# Side-chain changes in a minibinder designed against ribonuclease VapC

The surface covered by the binder was a largely helical face of ribonuclease VapC from Betaproteobacteria. It combined exposed leucines, a tyrosine, a valine and a proline with several glutamines and charged side chains of both signs. The binder, a 68-residue miniprotein, laid two helices across it. All structures and effects described here were computed from models of the complex and its interface, and none was measured.

Target sequence: MAARSFIDTNVLVYAQASDAPTKQRAALAVLKRLYEGAEGVLSTQVLQEYCNVALKKLRLPAQQVRVQLDLYEQFEVIQVTPAIIRVGLDLHQTRSVSFYEALILASAQTAGCGVLFSEDLNTGEVIGGVRIVNPFADL

Starting binder sequence: DDDDDDSDDDKKKKKKKRFKKLGSELFDIYVEETDIRHSNDLTDEDKKRIKELLKEADKLYKKMEKLK

The predicted pose of the binder on its target:
């Protein structure tokens, strides 16, 4: 049984980071596998954070970002609801994670994901049934 | 002769499947482009190949845009 995996924003960003090809390769490998296996999950928070980075830091044209959104919407997209925000607040309070990282984790937990791919959290830690995997940790 | 998928639902399903296939091809292009740039030195041949890959990615973006 293939576990569904949640994709944090930094994975999407590194997939476009031509100045960091080793991390870019790792991000693309995760995304390609999850895309082809129909196992990837992300949230409206991830999409909006990606758009902000893609426009401001990566300087991508809006037309390209629109197609990238269409591509990423082939993954399962979780909307960040008030219920998820409250789970995130609980995680922020009890786990000493930043609020926006807690929201990512809350979205993954609420979606029933077994794995969260993220650079920003401790790899190997399990929180709320979600195992955190940093795909960049062994680079 | 006509397509065997004439219903609106079948056409939507075919377009979604084609979009997904083009997305997979786009990931393949980026993987190859990134593999080339992972090397320490880019030859003129490497730079030419990268330019070809980026043009192909642009074509895929346009095809995907039309399917939405």
């Amino acid at each position: 049984m293939a576990a569904r995996s949640f994709i944090d924003t930094n994975v999407l960003v590194y997939a476009q980071a031509s100045d960091a090809p080793t991390k870019q390769r790792a991000a693309l490998a995760v995304l390609k596998r999850l895309y082809e296996g129909a196992e990837g999950v992300l949230s409206t928070q991830v999409l909006q954070e990606y758009c902000n980075v893609a426009l401001k830091k990566l300087r991508l044209p809006a037309q390209q970002v629109r197609v990238q959104l269409d591509l990423y919407e082939q993954f399962e997209v979780i909307q960040v609801t008030p219920a998820i925000i409250r789970v995130g607040l609980d995680l922020h309070q009890t786990r000493s994670v930043s609020f926006y990282e807690a929201l990512i984790l809350a979205s993954a937990q609420t979606a029933g994901c077994g794995v969260l791919f993220s650079e920003d959290l401790n790899t190997g830690e399990v929180i709320g049934g979600v195992r955190i995997v940093n795909p960049f940790a062994d680079l | 002769d006509d397509d065997d998928d004439d219903s609106d639902d079948d056409k939507k399903k075919k377009k979604k499947k084609r979009f997904k296939k083009l997305g997979s091809e786009l990931f393949d292009i980026y993987v190859e482009e990134t593999d080339i740039r992972h090397s320490n030195d880019l030859t003129d041949e490497d730079k030419k190949r990268i330019k070809e890959l980026l043009k192909e990615a642009d074509k895929l973006y346009k095809k995907m845009e039309k399917l939405k």

The binder's first helix ran from target Leu71 and Tyr35, past Lys32 and Leu28, to Arg25 and Pro21. Its second helix lay against target Gln64, Val67, Gln68 and Leu71. Mutations always refer to the binder. Each variant was built on and compared with the reference, the highest-scoring design at that point, which was initially the starting sequence.

## 1. Leu26Asp and Asp28Asn

The variant carrying Leu26Asp and Asp28Asn scored far below the reference and was discarded. In the starting design, binder Leu26 had only grazed target Leu71, while binder Asp28 formed a salt bridge with target Lys32 and lay near the like-charged Glu36. The variant could not be placed reliably on the target. Asparagine would relieve the repulsion but give up the salt bridge, and aspartate would bring a charge close to a leucine, so either mutation could have been responsible.

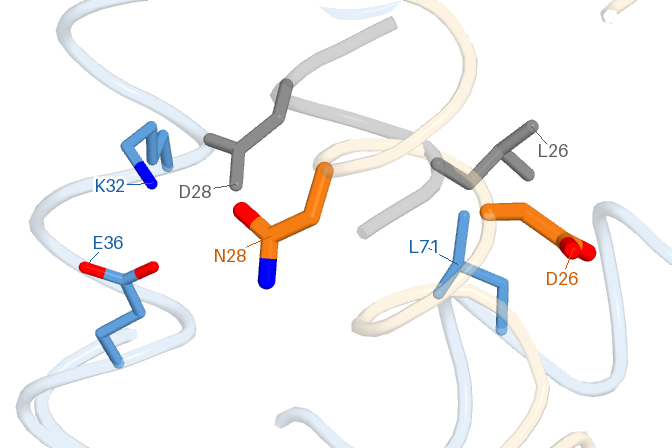
Asp28Asn and Leu26Asp, overlaid on the reference pose near target Lys32, Glu36 and Leu71, with old side chains in gray, new ones in orange and target residues in blue. Only one of the repeated predictions is pictured each time, with dashes for its possible hydrogen bonds; the discussion ignores those that don't recur across predictions.

## 2. Lys16Leu and Phe19His

With Lys16Leu and Phe19His, the binder was predicted to bind far more weakly, and neither mutation was kept. Binder Lys16 had made only marginal contact with target Gln74, whereas Phe19 rested against target Asp70, Leu71 and Gln74. No dependable binding mode emerged. The smaller, more polar ring of histidine was the likelier cause, although it was not tested alone.

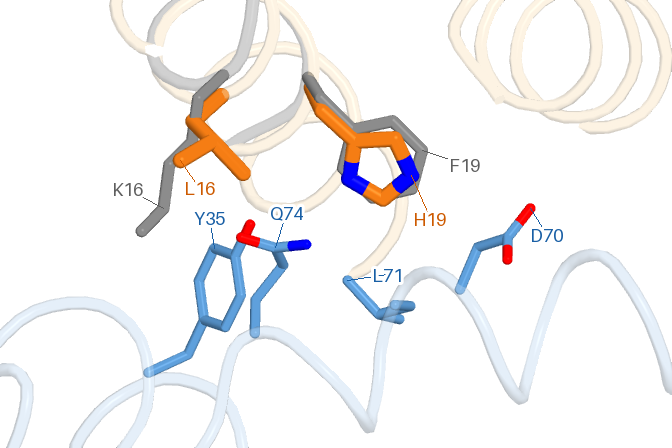
Phe19His and Lys16Leu beside target Tyr35, Asp70, Leu71 and Gln74.

## 3. Phe19Met, Arg37Tyr and Tyr61Leu

Combining Phe19Met, Arg37Tyr and Tyr61Leu gave a score far below the reference, which was retained. Besides replacing the Phe19 ring, the mutations removed binder Arg37, which had hydrogen-bonded to target Gln24 and the Ser18 backbone. They also removed Tyr61, which lay along target Gln64, Val67 and Gln68 and hydrogen-bonded to the last of these, something a leucine side chain cannot do. With widely separated sites altered and the resulting pose uncertain, the loss could not be apportioned.

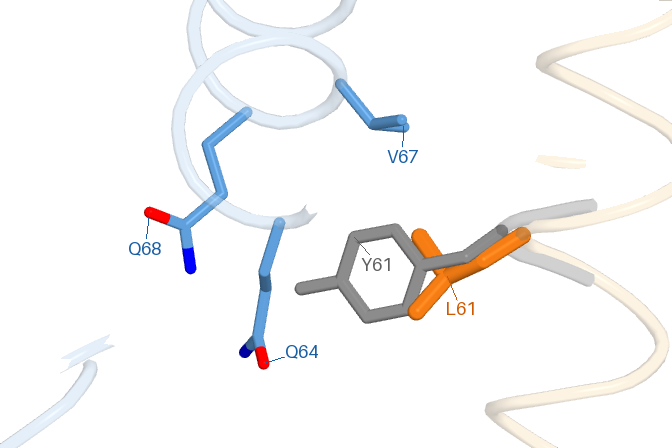
Tyr61Leu, superimposed on the reference pose, with target Gln64, Val67 and Gln68.

## 4. Leu26Lys, Asp28Glu and Tyr30Leu

Leu26Lys, Asp28Glu and Tyr30Leu together lowered predicted binding sharply and were dropped. Binder Tyr30 had leaned on target Leu28, and leucine offered less surface for that purpose. Glutamate preserved the charge facing target Lys32 but lengthened its reach, while lysine added a charge near target Leu71. The model gave no trustworthy arrangement from which to distinguish these possibilities.

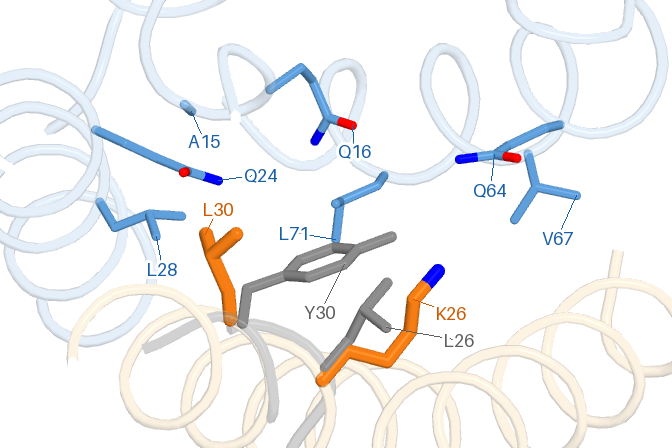
Tyr30Leu and Leu26Lys, mapped onto the reference pose, among target residues including Gln24, Leu28, Val67 and Leu71.

## 5. Gly23Ala, Leu26Ile and His38Arg

A variant with Gly23Ala, Leu26Ile and His38Arg scored far below the reference and was not pursued. Binder Gly23 had lain at the edge of contact with target Tyr35 and Leu71, and Leu26 at the edge of Leu71. Binder His38 had rested on and hydrogen-bonded to target Thr22 and Arg25. The variant's position on the target was unresolved. Arginine might have been repelled by target Arg25, or the added methyl group and altered branching might have disturbed the fit near Leu71.

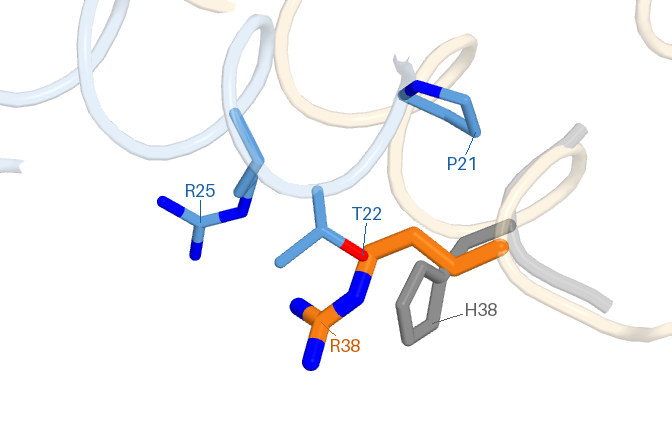
His38Arg next to target Pro21, Thr22 and Arg25.

## 6. Gly23Leu

Gly23Leu alone was predicted to bind far more weakly, so the glycine stayed. Its slight contact with target Tyr35 and Leu71 might have suggested a gap for a hydrophobic side chain, yet the leucine variant found no reliable pose. The more plausible reading was that the helix passed too close to the target to leave room. This also fitted variant 5, although alanine had not been isolated there.

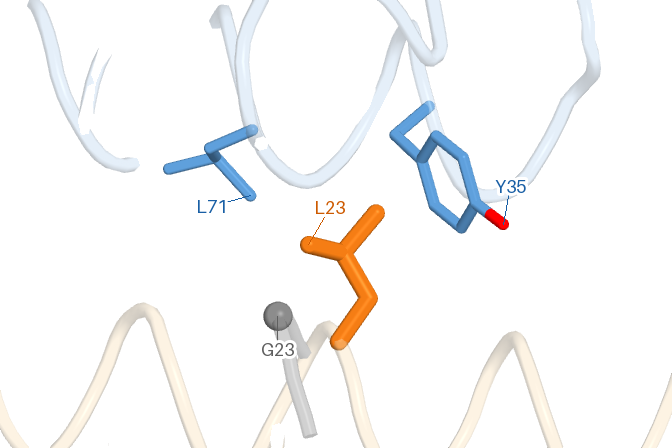
Gly23Leu with target Tyr35 and Leu71.

## 7. Phe19Asp and Arg37Phe

Introducing Phe19Asp and Arg37Phe put the score far below that of the reference, and both were rejected. Aspartate replaced a large nonpolar ring with a negative charge next to target Asp70, and phenylalanine could not reproduce the side-chain hydrogen bonds of binder Arg37 to target Ser18 and Gln24. Either change may have contributed, as the complex was too uncertain to inspect.

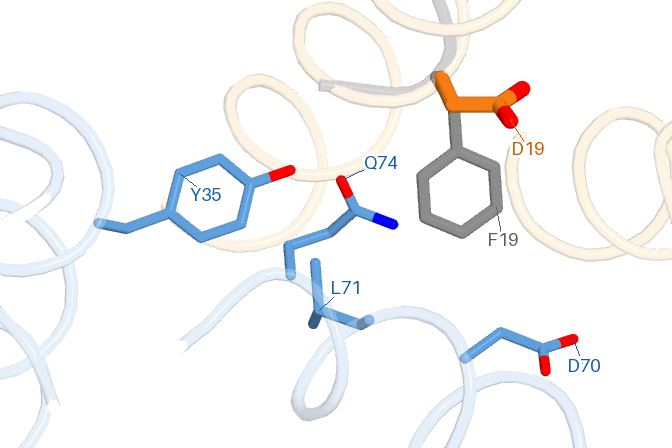
Phe19Asp, placed on the reference pose, with target Tyr35, Asp70, Leu71 and Gln74.

## 8. Val31Leu

Val31Leu scored above the reference and took its place. Valine had contacted only target Leu28, whereas the longer leucine also reached target Arg25. It probably filled the space between them more completely, since the arginine stem provides nonpolar surface, and leucine also suits a helix better than valine does.

Nearby contacts shifted as well. Binder Arg37 came to rest on target Pro21, while binder Thr34 lost that contact and its hydrogen bond to target Gln24. Binder Asp28 no longer lay close to target Glu36, which may have eased repulsion.

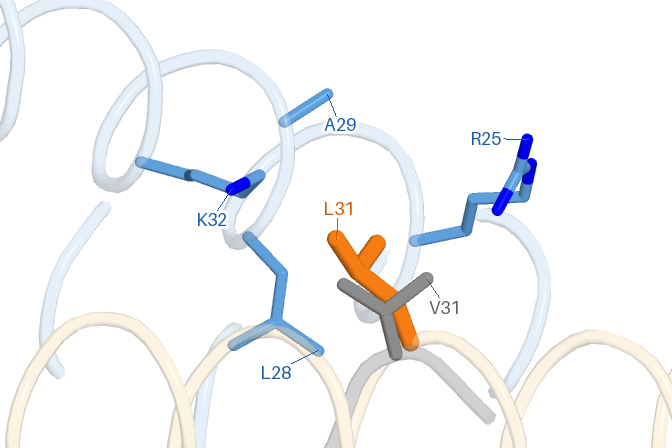
Val31Leu among target Arg25, Leu28, Ala29 and Lys32.

## 9. Leu31Gln and Met64Lys

Predicted binding was far weaker after Leu31Gln and Met64Lys, and the reference was unchanged. Binder Leu31 had fitted against target Arg25 and Leu28, and Met64 had covered target Val67 and Leu71. The variant yielded no well-defined complex. Both mutations put polar groups against nonpolar surface, where shedding water is costly, but their separate effects were unknown.

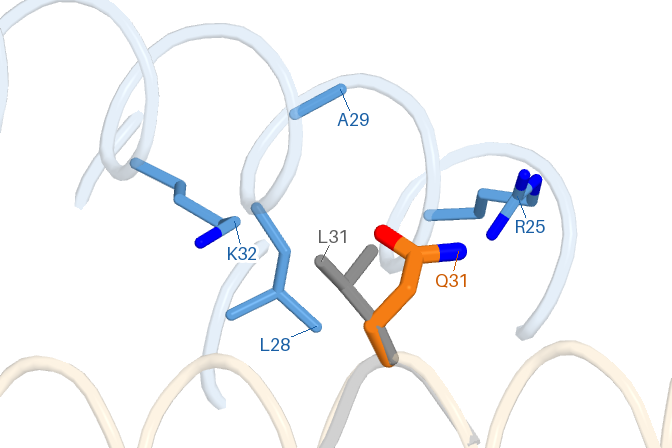
Leu31Gln, overlaid on the reference pose, with target Arg25, Leu28, Ala29 and Lys32.

## 10. Lys14Arg

Lys14Arg scored level with the reference and was not adopted. Neither side chain made a persistent contact with the target, so little was expected from exchanging one positive residue for another at this point on the first helix.

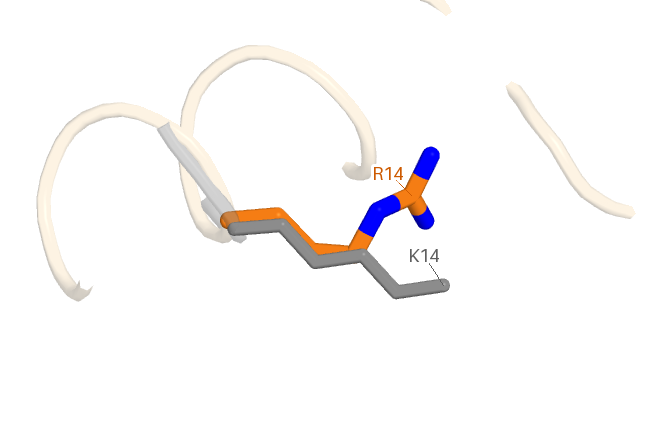
Lys14Arg, with no target residue near enough to be drawn.

## 11. Glu33Arg and Asp35Glu

The pair Glu33Arg and Asp35Glu left predicted binding essentially unchanged and was set aside. Binder Glu33 had brushed target Ser18, and arginine only brushed Ser18 and Gln24. At binder position 35, glutamate maintained the salt bridge to target Arg25, suggesting that an acid of either length could serve. Binder Arg37 formed a hydrogen bond to the target Ser18 backbone, with no evident net benefit.

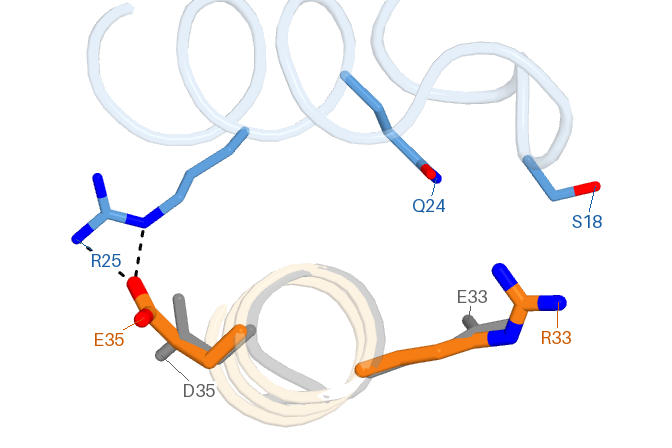
Asp35Glu and Glu33Arg beside target Ser18, Gln24 and Arg25.

## 12. Lys21Arg, Thr34Ala and Arg37Asn

With Lys21Arg, Thr34Ala and Arg37Asn, the binder was predicted to bind more tightly, and this variant became the reference. Binder position 21 remained away from the target. Ala34 kept the threonine's contacts with target Gln24 and Arg25, and Asn37 kept the arginine's contact with target Pro21. Elsewhere, binder Glu33 gained a hydrogen bond to target Gln24, and binder Phe27 lost contact with target Leu28.

These contacts did not clearly explain the gain. Alanine may have stabilized the helix, or removing Arg37 may have reduced positive charge near target Arg25, but no mutation was tested separately.

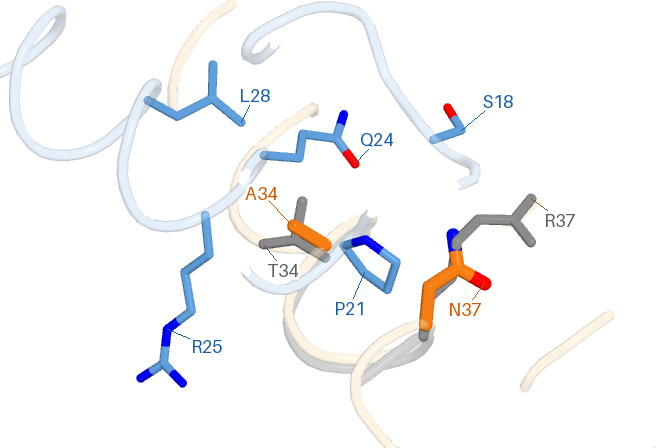
Thr34Ala and Arg37Asn near target Ser18, Pro21, Gln24, Arg25 and Leu28.

## 13. His38Met and Lys68Val

His38Met with Lys68Val scored above the reference, and both were carried forward. In the reference, binder His38 had been hydrogen-bonded to target Thr22. Methionine gave up that bond and instead lay across target Pro21, Thr22 and Arg25. At the binder's C-terminus, valine touched target Asp70 as lysine had. The broader nonpolar contact of the flexible methionine was a plausible source of the gain, although a contribution from valine could not be excluded.

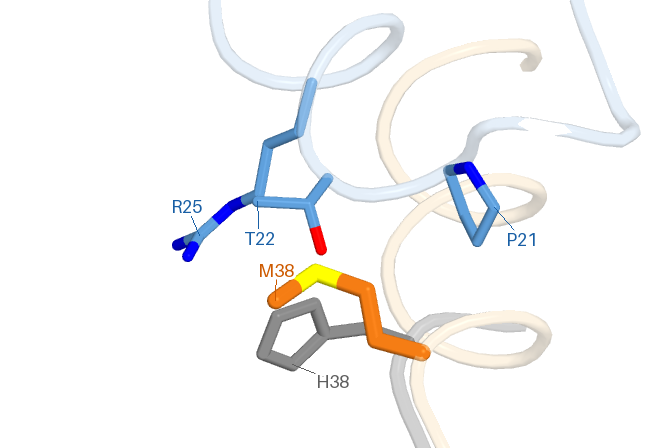
His38Met against target Pro21, Thr22 and Arg25.

## 14. Phe27Lys

The single mutation Phe27Lys was predicted to weaken binding greatly and was discarded. Binder Phe27 had nestled among target Leu31, Lys32, Tyr35 and Leu71, and with lysine in its place the model settled on no credible pose. The ring appeared to be a central hydrophobic anchor. Lysine would cover this patch poorly and bring a positive charge close to target Lys32.

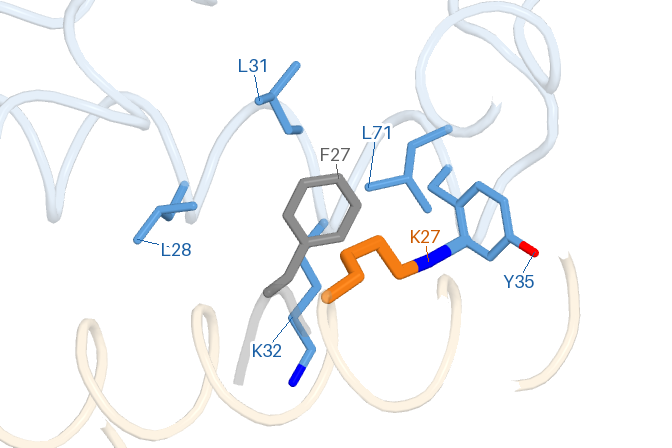
Phe27Lys among target Leu28, Leu31, Lys32, Tyr35 and Leu71.

## 15. Phe19Arg and Tyr30Lys

Phe19Arg and Tyr30Lys gave a variant that scored below the reference and was not kept. Binder Arg19 still touched target Gln74 but lost the phenylalanine's contacts with Asp70 and Leu71, and it formed no salt bridge with Asp70. A backbone hydrogen bond to target Tyr35 now involved binder residue 19 instead of Lys20. Binder Lys30 still rested on target Leu28.

Binder Glu33 also lost its hydrogen bond to target Gln24, and Tyr61 no longer lay snugly against target Gln68. Uncovering target Leu71 may have mattered most, though both aromatic rings had been removed at once.

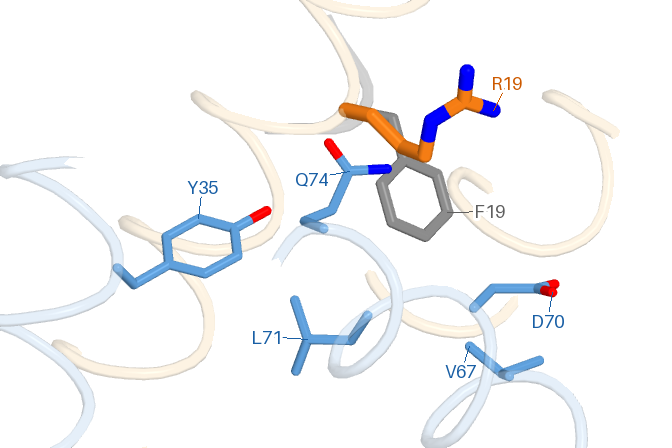
Phe19Arg with target Tyr35, Val67, Asp70, Leu71 and Gln74.

## 16. Glu65Asp

Glu65Asp made no appreciable difference to the score, and glutamate was retained. In the reference, binder Glu65 had hydrogen-bonded to target Gln63 and rested against Gln63 and Val67. The shorter aspartate preserved the hydrogen bond and the Val67 contact, so the additional packing against Gln63 seemed dispensable.

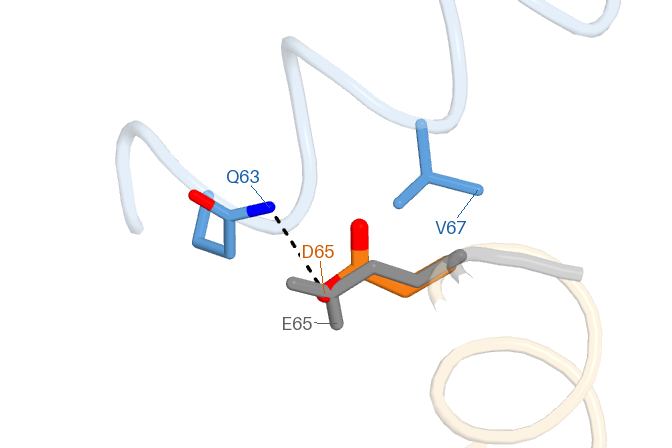
Glu65Asp beside target Gln63 and Val67.

## 17. Glu33Ile

Glu33Ile was predicted to bind about as tightly as the reference, which remained in place. Binder Glu33 had by then been forming hydrogen bonds to target Ser18 and Gln24, whereas isoleucine made no lasting contact. These bonds apparently contributed little overall, perhaps because water could satisfy the same groups at the edge of the interface.

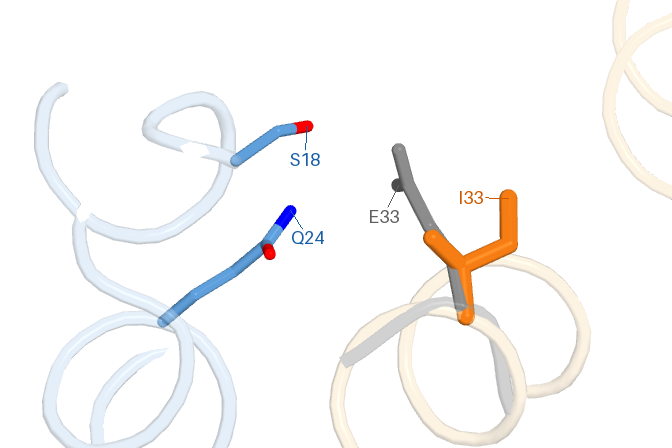
Glu33Ile near target Ser18 and Gln24.

## 18. Phe19Leu, Tyr61Arg and Val68Ala

The combination of Phe19Leu, Tyr61Arg and Val68Ala scored far below the reference and was rejected. Like arginine before it, binder Leu19 kept contact with target Gln74 and made a backbone hydrogen bond to Tyr35, but did not pack against Asp70 or Leu71. Binder Arg61 still lay along target Gln64 and Val67 but lost both the packing and the hydrogen bond with Gln68. Binder Ala68 only skimmed target Asp70.

Binder Glu33 lost its hydrogen bonds too, though variant 17 suggested this was minor. Thinner coverage of the target helix bearing Gln68, Asp70 and Leu71 was the likelier explanation.

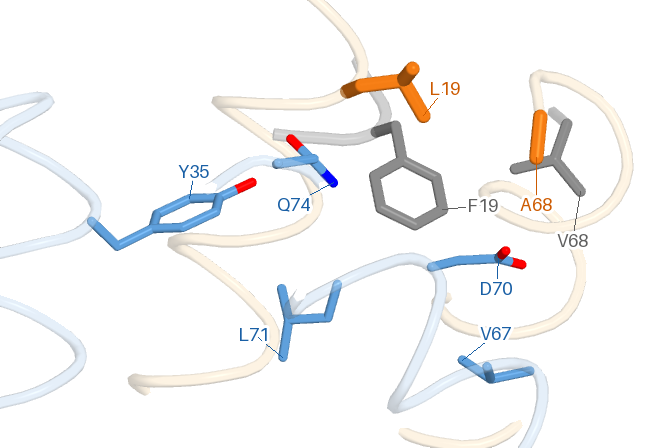
Phe19Leu and Val68Ala with target Tyr35, Val67, Asp70, Leu71 and Gln74.

## The final design and the preferences of the target

The best design was variant 13, which carried Lys21Arg, Val31Leu, Thr34Ala, Arg37Asn, His38Met and Lys68Val. It scored far above the starting design, and its interface was predicted with confidence.

Final binder sequence: DDDDDDSDDDKKKKKKKRFKRLGSELFDIYLEEADINMSNDLTDEDKKRIKELLKEADKLYKKMEKLV

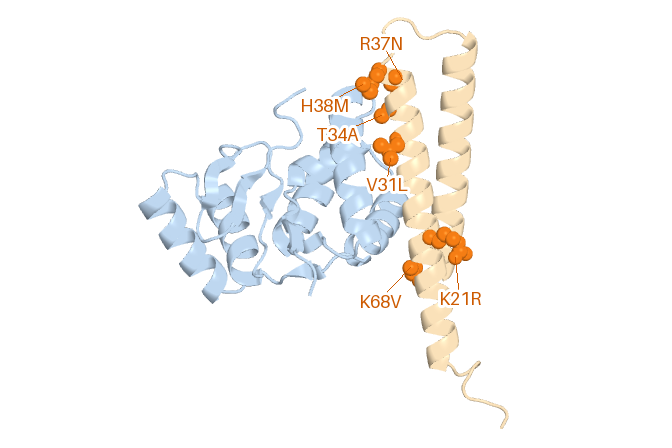
The final complex, with the target in pale blue, the binder in pale orange and the side chains that differ from the start as orange spheres.

The predictions favored a hydrophobic core around target Leu31, Tyr35 and Leu71. Single mutations supported phenylalanine at binder position 27, glycine at position 23 and leucine at position 31, the last facing target Arg25 and Leu28. Every variant that replaced binder Phe19 scored lower, as did those replacing Leu26, Tyr30, Tyr61 or Met64, although all of these carried other mutations. Toward target Pro21, the favored combination was binder Ala34, Asn37 and Met38, whose individual contributions were not established.

Around this core, the best-scoring models paired binder Asp28 with target Lys32, binder Asp35 with target Arg25 and binder Ser24 with target Glu36. Binder positions 14, 33, 35 and 65 tolerated the changes tried, and making or losing peripheral hydrogen bonds had little effect. The predictions argued mainly against bulk at position 23, charged or polar groups on the nonpolar patches, and removal of the aromatic rings that covered target Leu71.